# Reshaping a nanobody against an anti-sigma-B factor antagonist

The starting design is a 126-residue nanobody that sets its CDR2 and CDR3 loops against a largely helical surface of its target, an anti-sigma-B factor antagonist from Planctomycetota.

Target sequence: MLPSGMEIDINTGVATCKIDLPEVTHLEMQEMVDECMSLMRNDNIRNFVFDLEAVEFLASSCIGALVSFLQDIEHVKGKIAIANCKDNVSFLFKVTRLDSVFAIYDDVDDAIASF

Starting design: QVQLQESGGGLVQAGGSLTLSCAVSGLDFRKYIMGWFRQAPGKEREFVAAIIVSVGVTYYTDSVKGRFTISRDNAKNTVFLQMNSLKPEDTAVYYCAAGTLANLLNMYNSEGYDYWGQGTQVTVSS

In silico complex, binder last:
């Protein structure tokens, strides 16, 4: 298990997950998602924000892990929001058309307000 | 053992409809992109449609948009291609394919898919 490159702040039932890695690959994203799944299962957290401010590169395989998590969180009536995407990360969501599936915000405060 | 098995092909008149099915076993269906490709005699295999199984996002080649619909039934591990308003140009062997989301940006190319069915013939007569 890799050391977490993610800081989690839980406030008012929302987990804000700040990813502190400039490059995120499949392995790292899967471990981050597994941690969020534990919060969902064990601590009943249902609303998650992924703060991508530090992320310069997101491998396309990371989207698969996020899609799997979205499916699981929707089963418990939770929500996922994504915030602070740099242009190339935003472009990845757009070319895959997954910007129609994930709620994407300019900043974390807007994402939290959407819950 | 991964298996993809197409069915539902046949002979149909131009303007008619067919539904192709692809039954999938031996893999975790919800973690995959499922695609349909086709190959006419003497031509290269070409992309027709794809679906991200877990979230239902669909993709189509331009020539089938508005006529073909890809869908899935997660309970049955089955992908469908509803083909309406069929044209003689749609005549081909249709292949079902499965690829992981790691290859999402290659979904339009056969190289993005790791598993393939044997194909089912669709023939559209004038």

All structures and binding outcomes here come from computation, not measurement. Numbering runs sequentially along each chain rather than following an antibody scheme.

In CDR2, binder Ile52, Ser54 and Val55 rest against target Leu98, Gln71 and Val101, respectively. Binder Thr58 makes a backbone hydrogen bond to target Arg97, while binder Tyr59 lies against target Thr96 and Arg97 and hydrogen-bonds to the Thr96 backbone. In CDR3, binder Leu101 meets target Gly64, binder Leu104 meets target Ile63 and Thr96, and binder Leu105 meets target Ser60 and Leu92.

Each trial makes substitutions in the best binder so far, the incumbent, and is judged against it.

## Trial 1: Tyr59→Leu + Ala102→Thr

Binder Tyr59 engages target Thr96 and Arg97, while binder Ala102 only grazes target Ser61. With these substitutions, the binder may well bind less avidly, the prediction suggests, so the starting design stays.

The variant cannot be placed reliably, leaving its contacts unknown. Leucine lacks tyrosine's hydrogen-bonding hydroxyl, a plausible cost, but either substitution could be responsible.

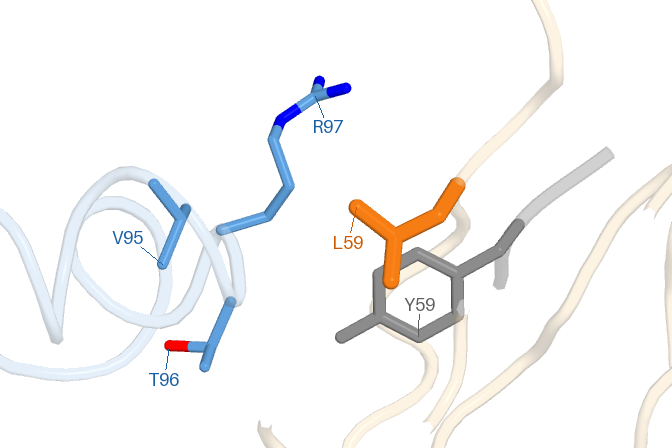
Tyr59→Leu, with the old side chain gray, the new one orange, and target Val95, Thr96 and Arg97 blue. Throughout, dashed lines are the polar contacts of just the one model drawn; the text goes by what most predictions agree on, which may be fewer bonds.

## Trial 2: Leu104→Ile

Binder Leu104 sits against target Ile63 and Thr96. For this substitution, the computed binding verdict is favorable, and Ile104 is carried forward.

Isoleucine touches the same residues, so the contacts do not explain the gain. Its branch lies nearer the backbone and may fit the space better.

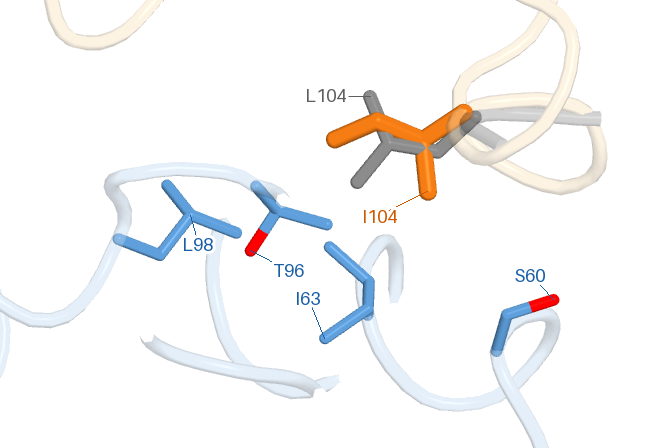
Leu104→Ile beside target Ser60, Ile63, Thr96 and Leu98.

## Trial 3: Ser54→Phe + Ala102→Tyr

In the incumbent, Ser54 only brushes target Val67 and Gln71, and binder Ala102 touches target Ser61. Predicted binding after these substitutions is better than the incumbent's, and both are kept.

Phe54 spreads across target Leu70, Gln71 and Glu74, and Tyr102 covers target His26, Ser61, Gly64 and Ala65. CDR1 joins in: binder Arg30 forms a salt bridge with target Glu74, and binder Lys31 forms one with target Asp72 while leaning on Gln71. The rings probably reach surface that the small side chains left uncovered, though their contributions cannot be separated here.

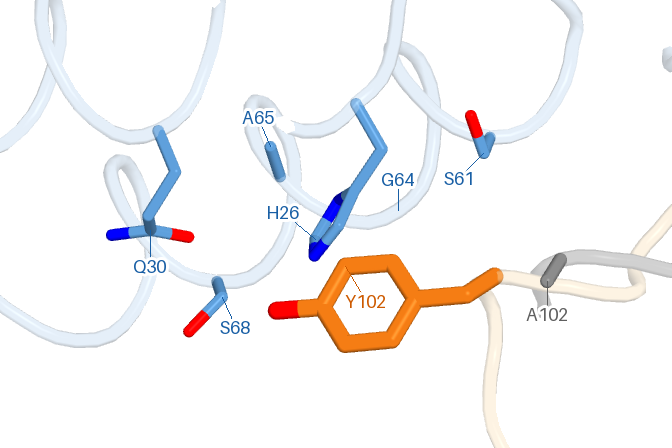
Ala102→Tyr among target His26, Ser61, Gly64 and Ala65.

## Trial 4: Val55→Ala + Thr58→Ser

Binder Val55 touches target Val101, and binder Thr58 has a backbone hydrogen bond to target Arg97. With both trimmed, the binder is predicted to bind less avidly, and the incumbent stands.

Both contacts persist. Binder Phe54 gains target Val67, while binder Lys31 leaves target Gln71. The smaller side chains may bury less surface or loosen the loop.

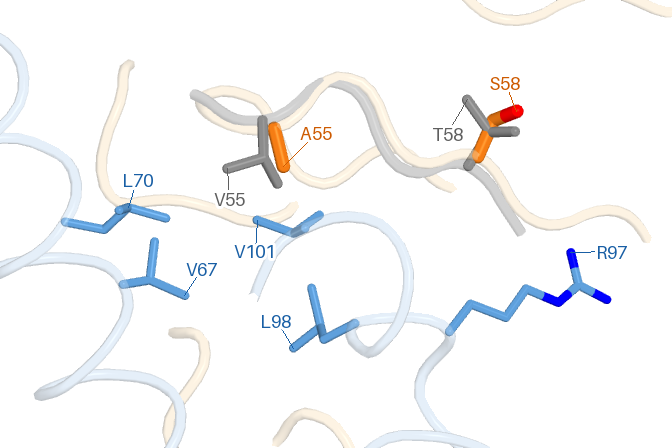
Val55→Ala + Thr58→Ser near target Arg97, Leu98 and Val101.

## Trial 5: Arg30→Gly + Gly99→Ile

Binder Arg30 pairs with target Glu74, whereas binder Gly99 has no lasting target contact. The modelled verdict on binding is favorable, and both substitutions enter the incumbent.

The salt bridge disappears, Gly30 merely skims target Gln71, and Ile99 finds no regular partner. Binder Lys31 settles against target Ser68, and binder Tyr102 loses target Ser61. These contacts offer no clear explanation; a change in loop shape is one possibility.

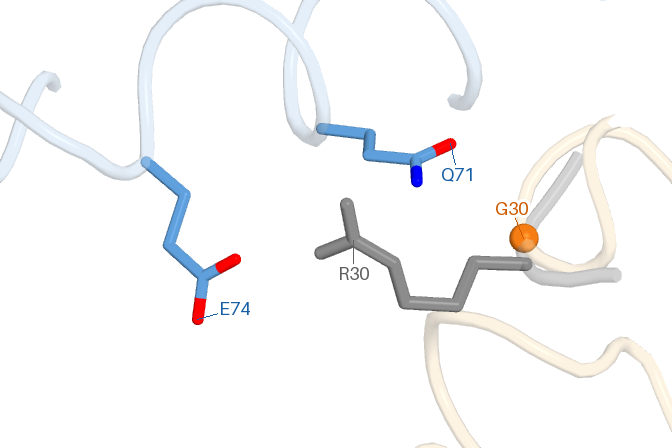
Arg30→Gly near target Gln71 and Glu74.

## Trial 6: Gly30→Ser

Binder Gly30 makes only glancing contact with target Gln71. Computed binding after this substitution is worse than the incumbent's, so glycine stays.

Ser30 hydrogen-bonds to target Gln71, but binder Lys31 no longer rests on target Ser68. A surface hydrogen bond competes with water and may gain too little to offset a disturbed neighbor.

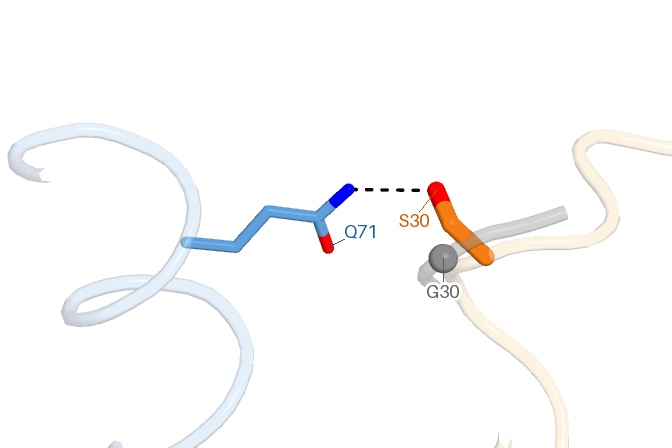
Gly30→Ser beside target Gln71.

## Trial 7: Val57→Tyr + Thr58→Trp

Binder Val57 lightly touches target Thr96, Arg97, Leu98, Ser100 and Val101, and binder Thr58 holds its backbone hydrogen bond to Arg97. With these substitutions, the binder is expected to bind far less avidly, and neither is kept.

Tyr57 leans on target Arg97, but Trp58 loses the hydrogen bond. Binder Lys65 also comes close to the similarly charged Arg97. The bulky rings may shift CDR2 at a cost that outweighs a regained contact between binder Leu105 and target Leu92.

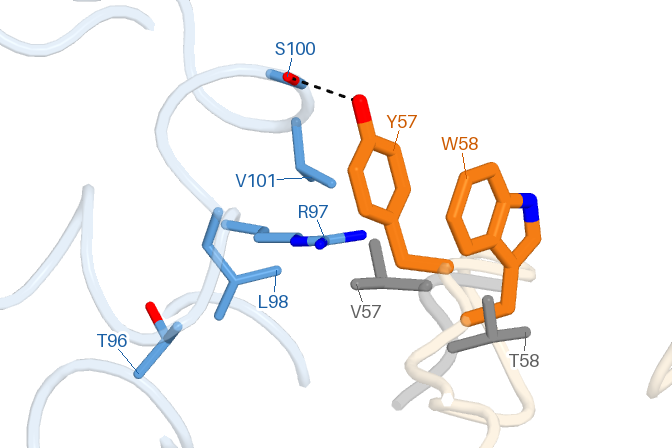
Val57→Tyr + Thr58→Trp around target Thr96, Arg97 and Leu98.

## Trial 8: Phe54→His

Binder Phe54 lies across target Leu70, Gln71 and Glu74. The predicted binding verdict for histidine is strongly unfavorable, and phenylalanine remains.

His54 keeps target Gln71 and Glu74, even hydrogen-bonding to the latter, but loses Leu70. This lone substitution suggests that nonpolar coverage matters more here than an added polar bond.

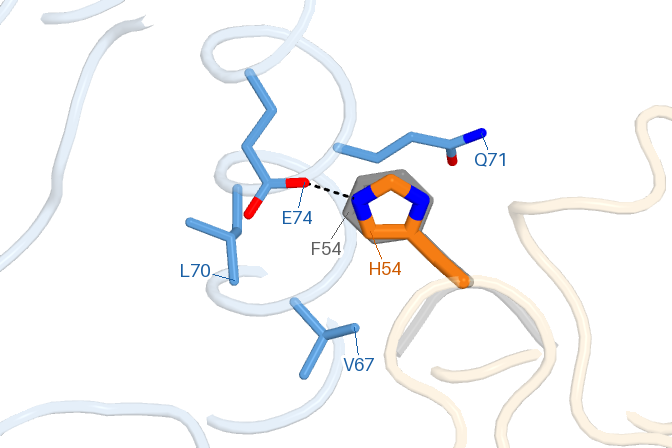
Phe54→His with target Val67, Leu70, Gln71 and Glu74.

## Trial 9: Leu105→Met + Asn106→Glu

Binder Leu105 touches target Ser60, and binder Asn106 has no consistent target partner. Modelled binding after these substitutions is better than the incumbent's, so both are carried forward.

Met105 still meets target Ser60, and Glu106 makes no lasting contact, leaving the gain unexplained. Methionine's flexibility or the added negative charge could contribute.

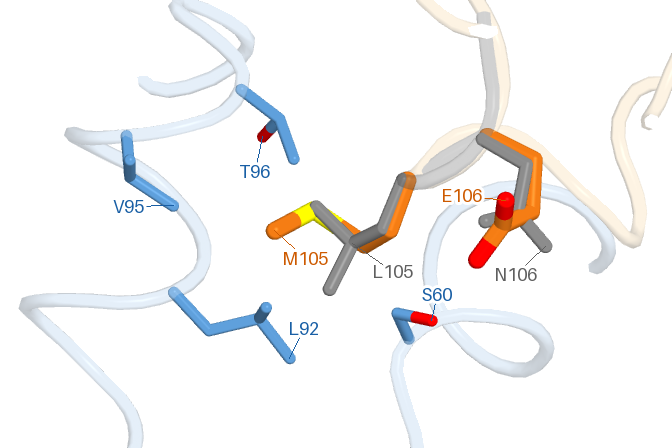
Leu105→Met + Asn106→Glu near target Ser60, Leu92, Val95 and Thr96.

## Trial 10: Phe54→Ser + Ser110→Ala

Binder Phe54 covers target Leu70, Gln71 and Glu74, while binder Ser110 lacks a steady contact. With this pair, the binder is predicted to bind far less avidly, and the incumbent holds.

Ser54 retains only target Gln71. Binder Lys31, Leu101 and Ile104 lose their packing with target Gln71, Ser68 and Ser60, respectively, although binder Val55 gains target Val67. Removing the ring may unsettle the wider interface, but Ala110 could share the blame.

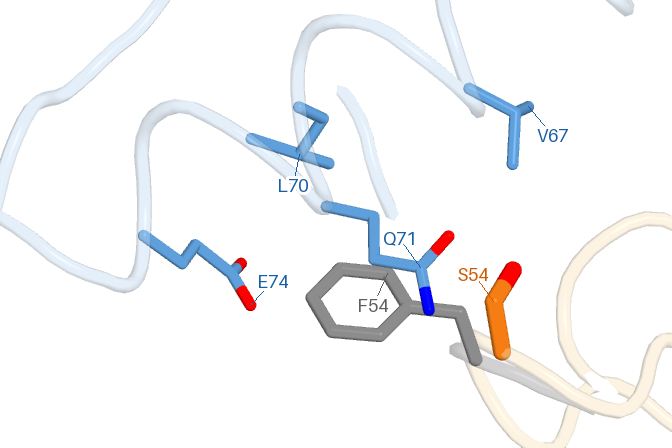
Phe54→Ser beside target Val67, Leu70, Gln71 and Glu74.

## Trial 11: Phe54→Leu + Tyr102→His

Binder Phe54 contacts target Leu70, Gln71 and Glu74, and binder Tyr102 contacts target His26, Gly64 and Ala65. The computed binding verdict is strongly unfavorable, so both substitutions are dropped.

Leu54 meets target Val67 and Gln71 but misses Leu70 and Glu74. His102 loses target Ala65 and hydrogen-bonds to the target's Ser61 backbone. Binder Ile104 gains target Ile63, while binder Lys31 loses target Ser68 and Gln71. Reduced coverage at either substituted site could account for the decline.

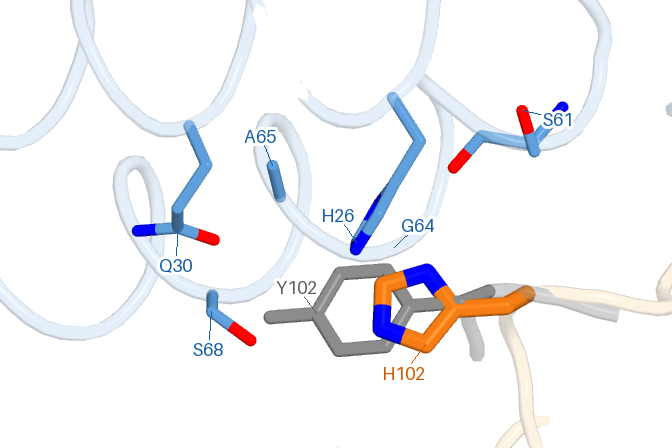
Tyr102→His among target His26, Ser61, Gly64 and Ala65.

## Trial 12: Phe54→Ser + Asn109→Leu

Binder Phe54 spans target Leu70, Gln71 and Glu74, whereas binder Asn109 has no regular target contact. Predicted binding after these substitutions is worse than that of the incumbent, which is retained.

Ser54 again keeps only target Gln71, and Leu109 finds no steady partner. Both serine variants decline, pointing to the missing ring. This drop is smaller than in trial 10, perhaps because contacts elsewhere survive.

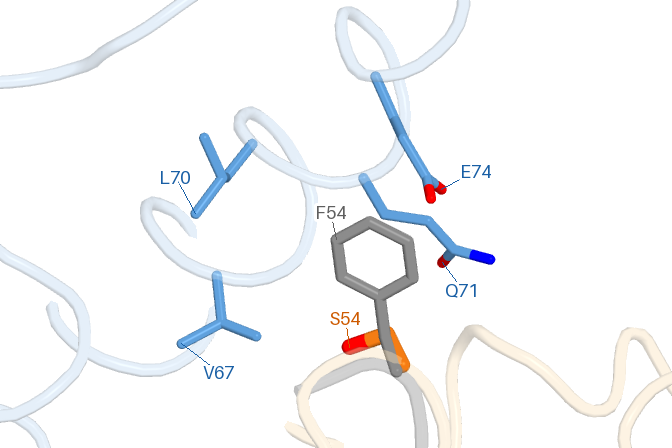
Phe54→Ser facing target Val67, Leu70, Gln71 and Glu74.

## Trial 13: Tyr102→Asn + Ile104→Tyr

Binder Tyr102 covers target His26, Gly64 and Ala65, and binder Ile104 now sits against target Ser60 and Thr96. With these substitutions, the modelled binder may well bind far less avidly, and neither is adopted.

Asn102 only grazes the target helix, while Tyr104 meets target Ile63 and Thr96. Binder Met105 shifts from target Ser60 to Ser61, and binder Lys31 and Ile52 lose their packing with target Ser68 and Leu98, respectively. A gap at one position and crowding at the other may displace the binder.

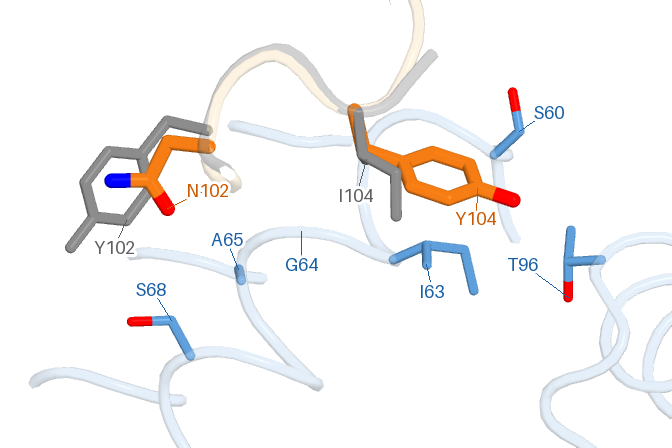
Tyr102→Asn + Ile104→Tyr near target Ile63, Gly64, Ala65 and Thr96, with the old binder overlaid on the new pose.

## Trial 14: Phe54→Trp + Val55→Pro

Binder Phe54 rests on target Leu70, Gln71 and Glu74, and binder Val55 on target Val101. The predicted binding verdict is strongly unfavorable, leaving the incumbent unchanged.

Both positions keep their partners, and binder Trp54 and Gly30 add backbone hydrogen bonds to target Gln71. However, binder Lys31 loses its packing with target Ser68 and Gln71, and binder Ile104 leaves target Ser60. The larger ring or proline's restricted backbone may distort the fit.

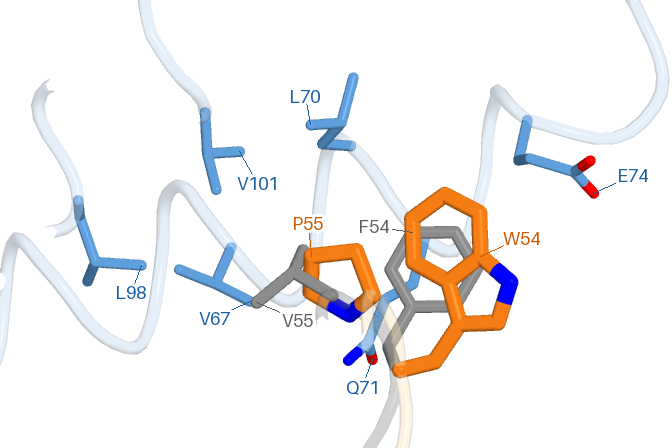
Phe54→Trp + Val55→Pro beside target Leu70, Gln71, Glu74 and Val101.

## Trial 15: Tyr59→Phe + Ile104→Arg

Binder Tyr59 lies against target Thr96 and Arg97, hydrogen-bonding to the Thr96 backbone, and binder Ile104 touches target Ser60 and Thr96. Computed binding after these substitutions is far worse than the incumbent's, and both are discarded.

No dependable binding arrangement emerges. Phenylalanine lacks the hydroxyl, and arginine brings charge and length to a site that held a compact hydrocarbon. Either could be disruptive.

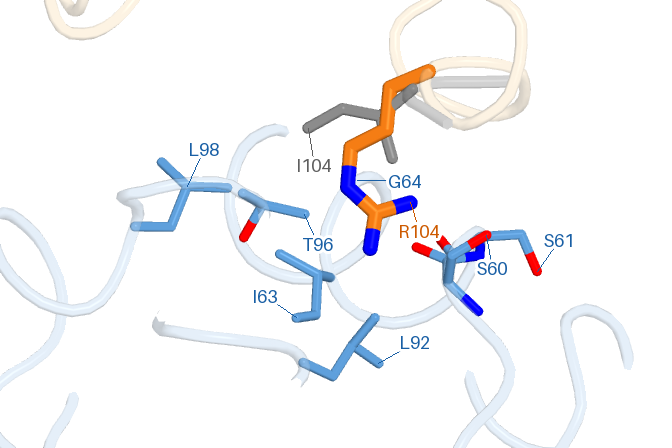
Ile104→Arg near target Ser60, Ile63, Leu92 and Thr96, with the variant overlaid on the earlier design's pose.

## Trial 16: Ile52→Leu + Tyr59→Arg

Binder Ile52 touches target Leu98, and binder Tyr59 engages target Thr96 and Arg97. With this pair, the binder is expected to bind far less avidly, so the incumbent stays.

Leu52 keeps target Leu98. Arg59 gives up target Thr96, hydrogen-bonds to the target's Val95 backbone and lies against Arg97, while binder Leu101 loses target Ser68. Repulsion between the arginines is a plausible cause, though Leu52 may contribute.

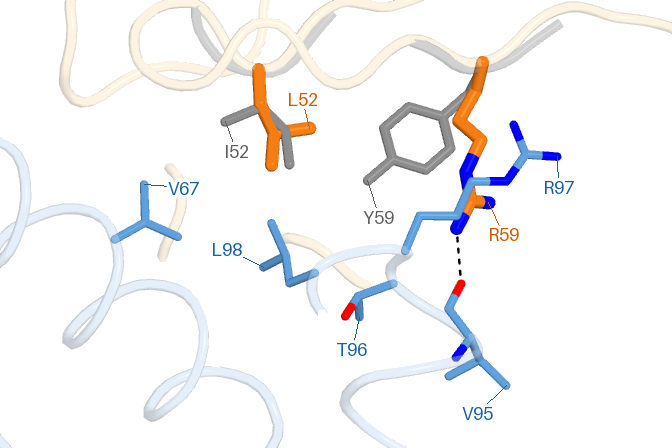
Ile52→Leu + Tyr59→Arg near target Val95, Thr96, Arg97 and Leu98.

## The final design

The best design is the one from trial 9, predicted to bind far better than the start. It carries Arg30→Gly + Ser54→Phe + Gly99→Ile + Ala102→Tyr + Leu104→Ile + Leu105→Met + Asn106→Glu.

Final sequence: QVQLQESGGGLVQAGGSLTLSCAVSGLDFGKYIMGWFRQAPGKEREFVAAIIVFVGVTYYTDSVKGRFTISRDNAKNTVFLQMNSLKPEDTAVYYCAAITLYNIMEMYNSEGYDYWGQGTQVTVSS

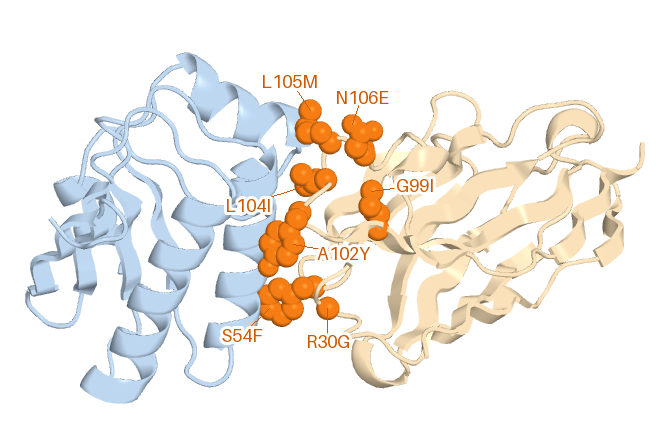
The whole final complex, with the target pale blue, the binder pale orange, and side chains that differ from the start as orange spheres.

## What this target wants from a binder

The predictions favor aromatic coverage of the target helix running from Ser60 to Glu74. The clearest case is binder Phe54 over target Leu70, Gln71 and Glu74. Binder Tyr102 appears to suit the target's small Gly64 and Ala65, although it is only tested in pairs. Nearby, binder Leu101 lies along the helix, and binder Lys31 engages target Ser68, Gln71 and Asp72.

Against target Thr96, the predictions favor a compact nonpolar side chain at binder position 104, with isoleucine ahead of leucine. They also favor keeping binder Ile52, Val55, Thr58 and Tyr59, which supply nonpolar contacts and hydrogen bonds around target Arg97. Glycine is preferred to serine at binder position 30, while the separate values of Ile99, Met105 and Glu106 remain unresolved.

The predictions discourage smaller or more polar residues at binder position 54 and, on paired evidence, bulky rings at 57 and 58, tyrosine or arginine at 104, and positive charge beside target Arg97. They repeatedly favor preserving close packing over gaining a hydrogen bond at its expense.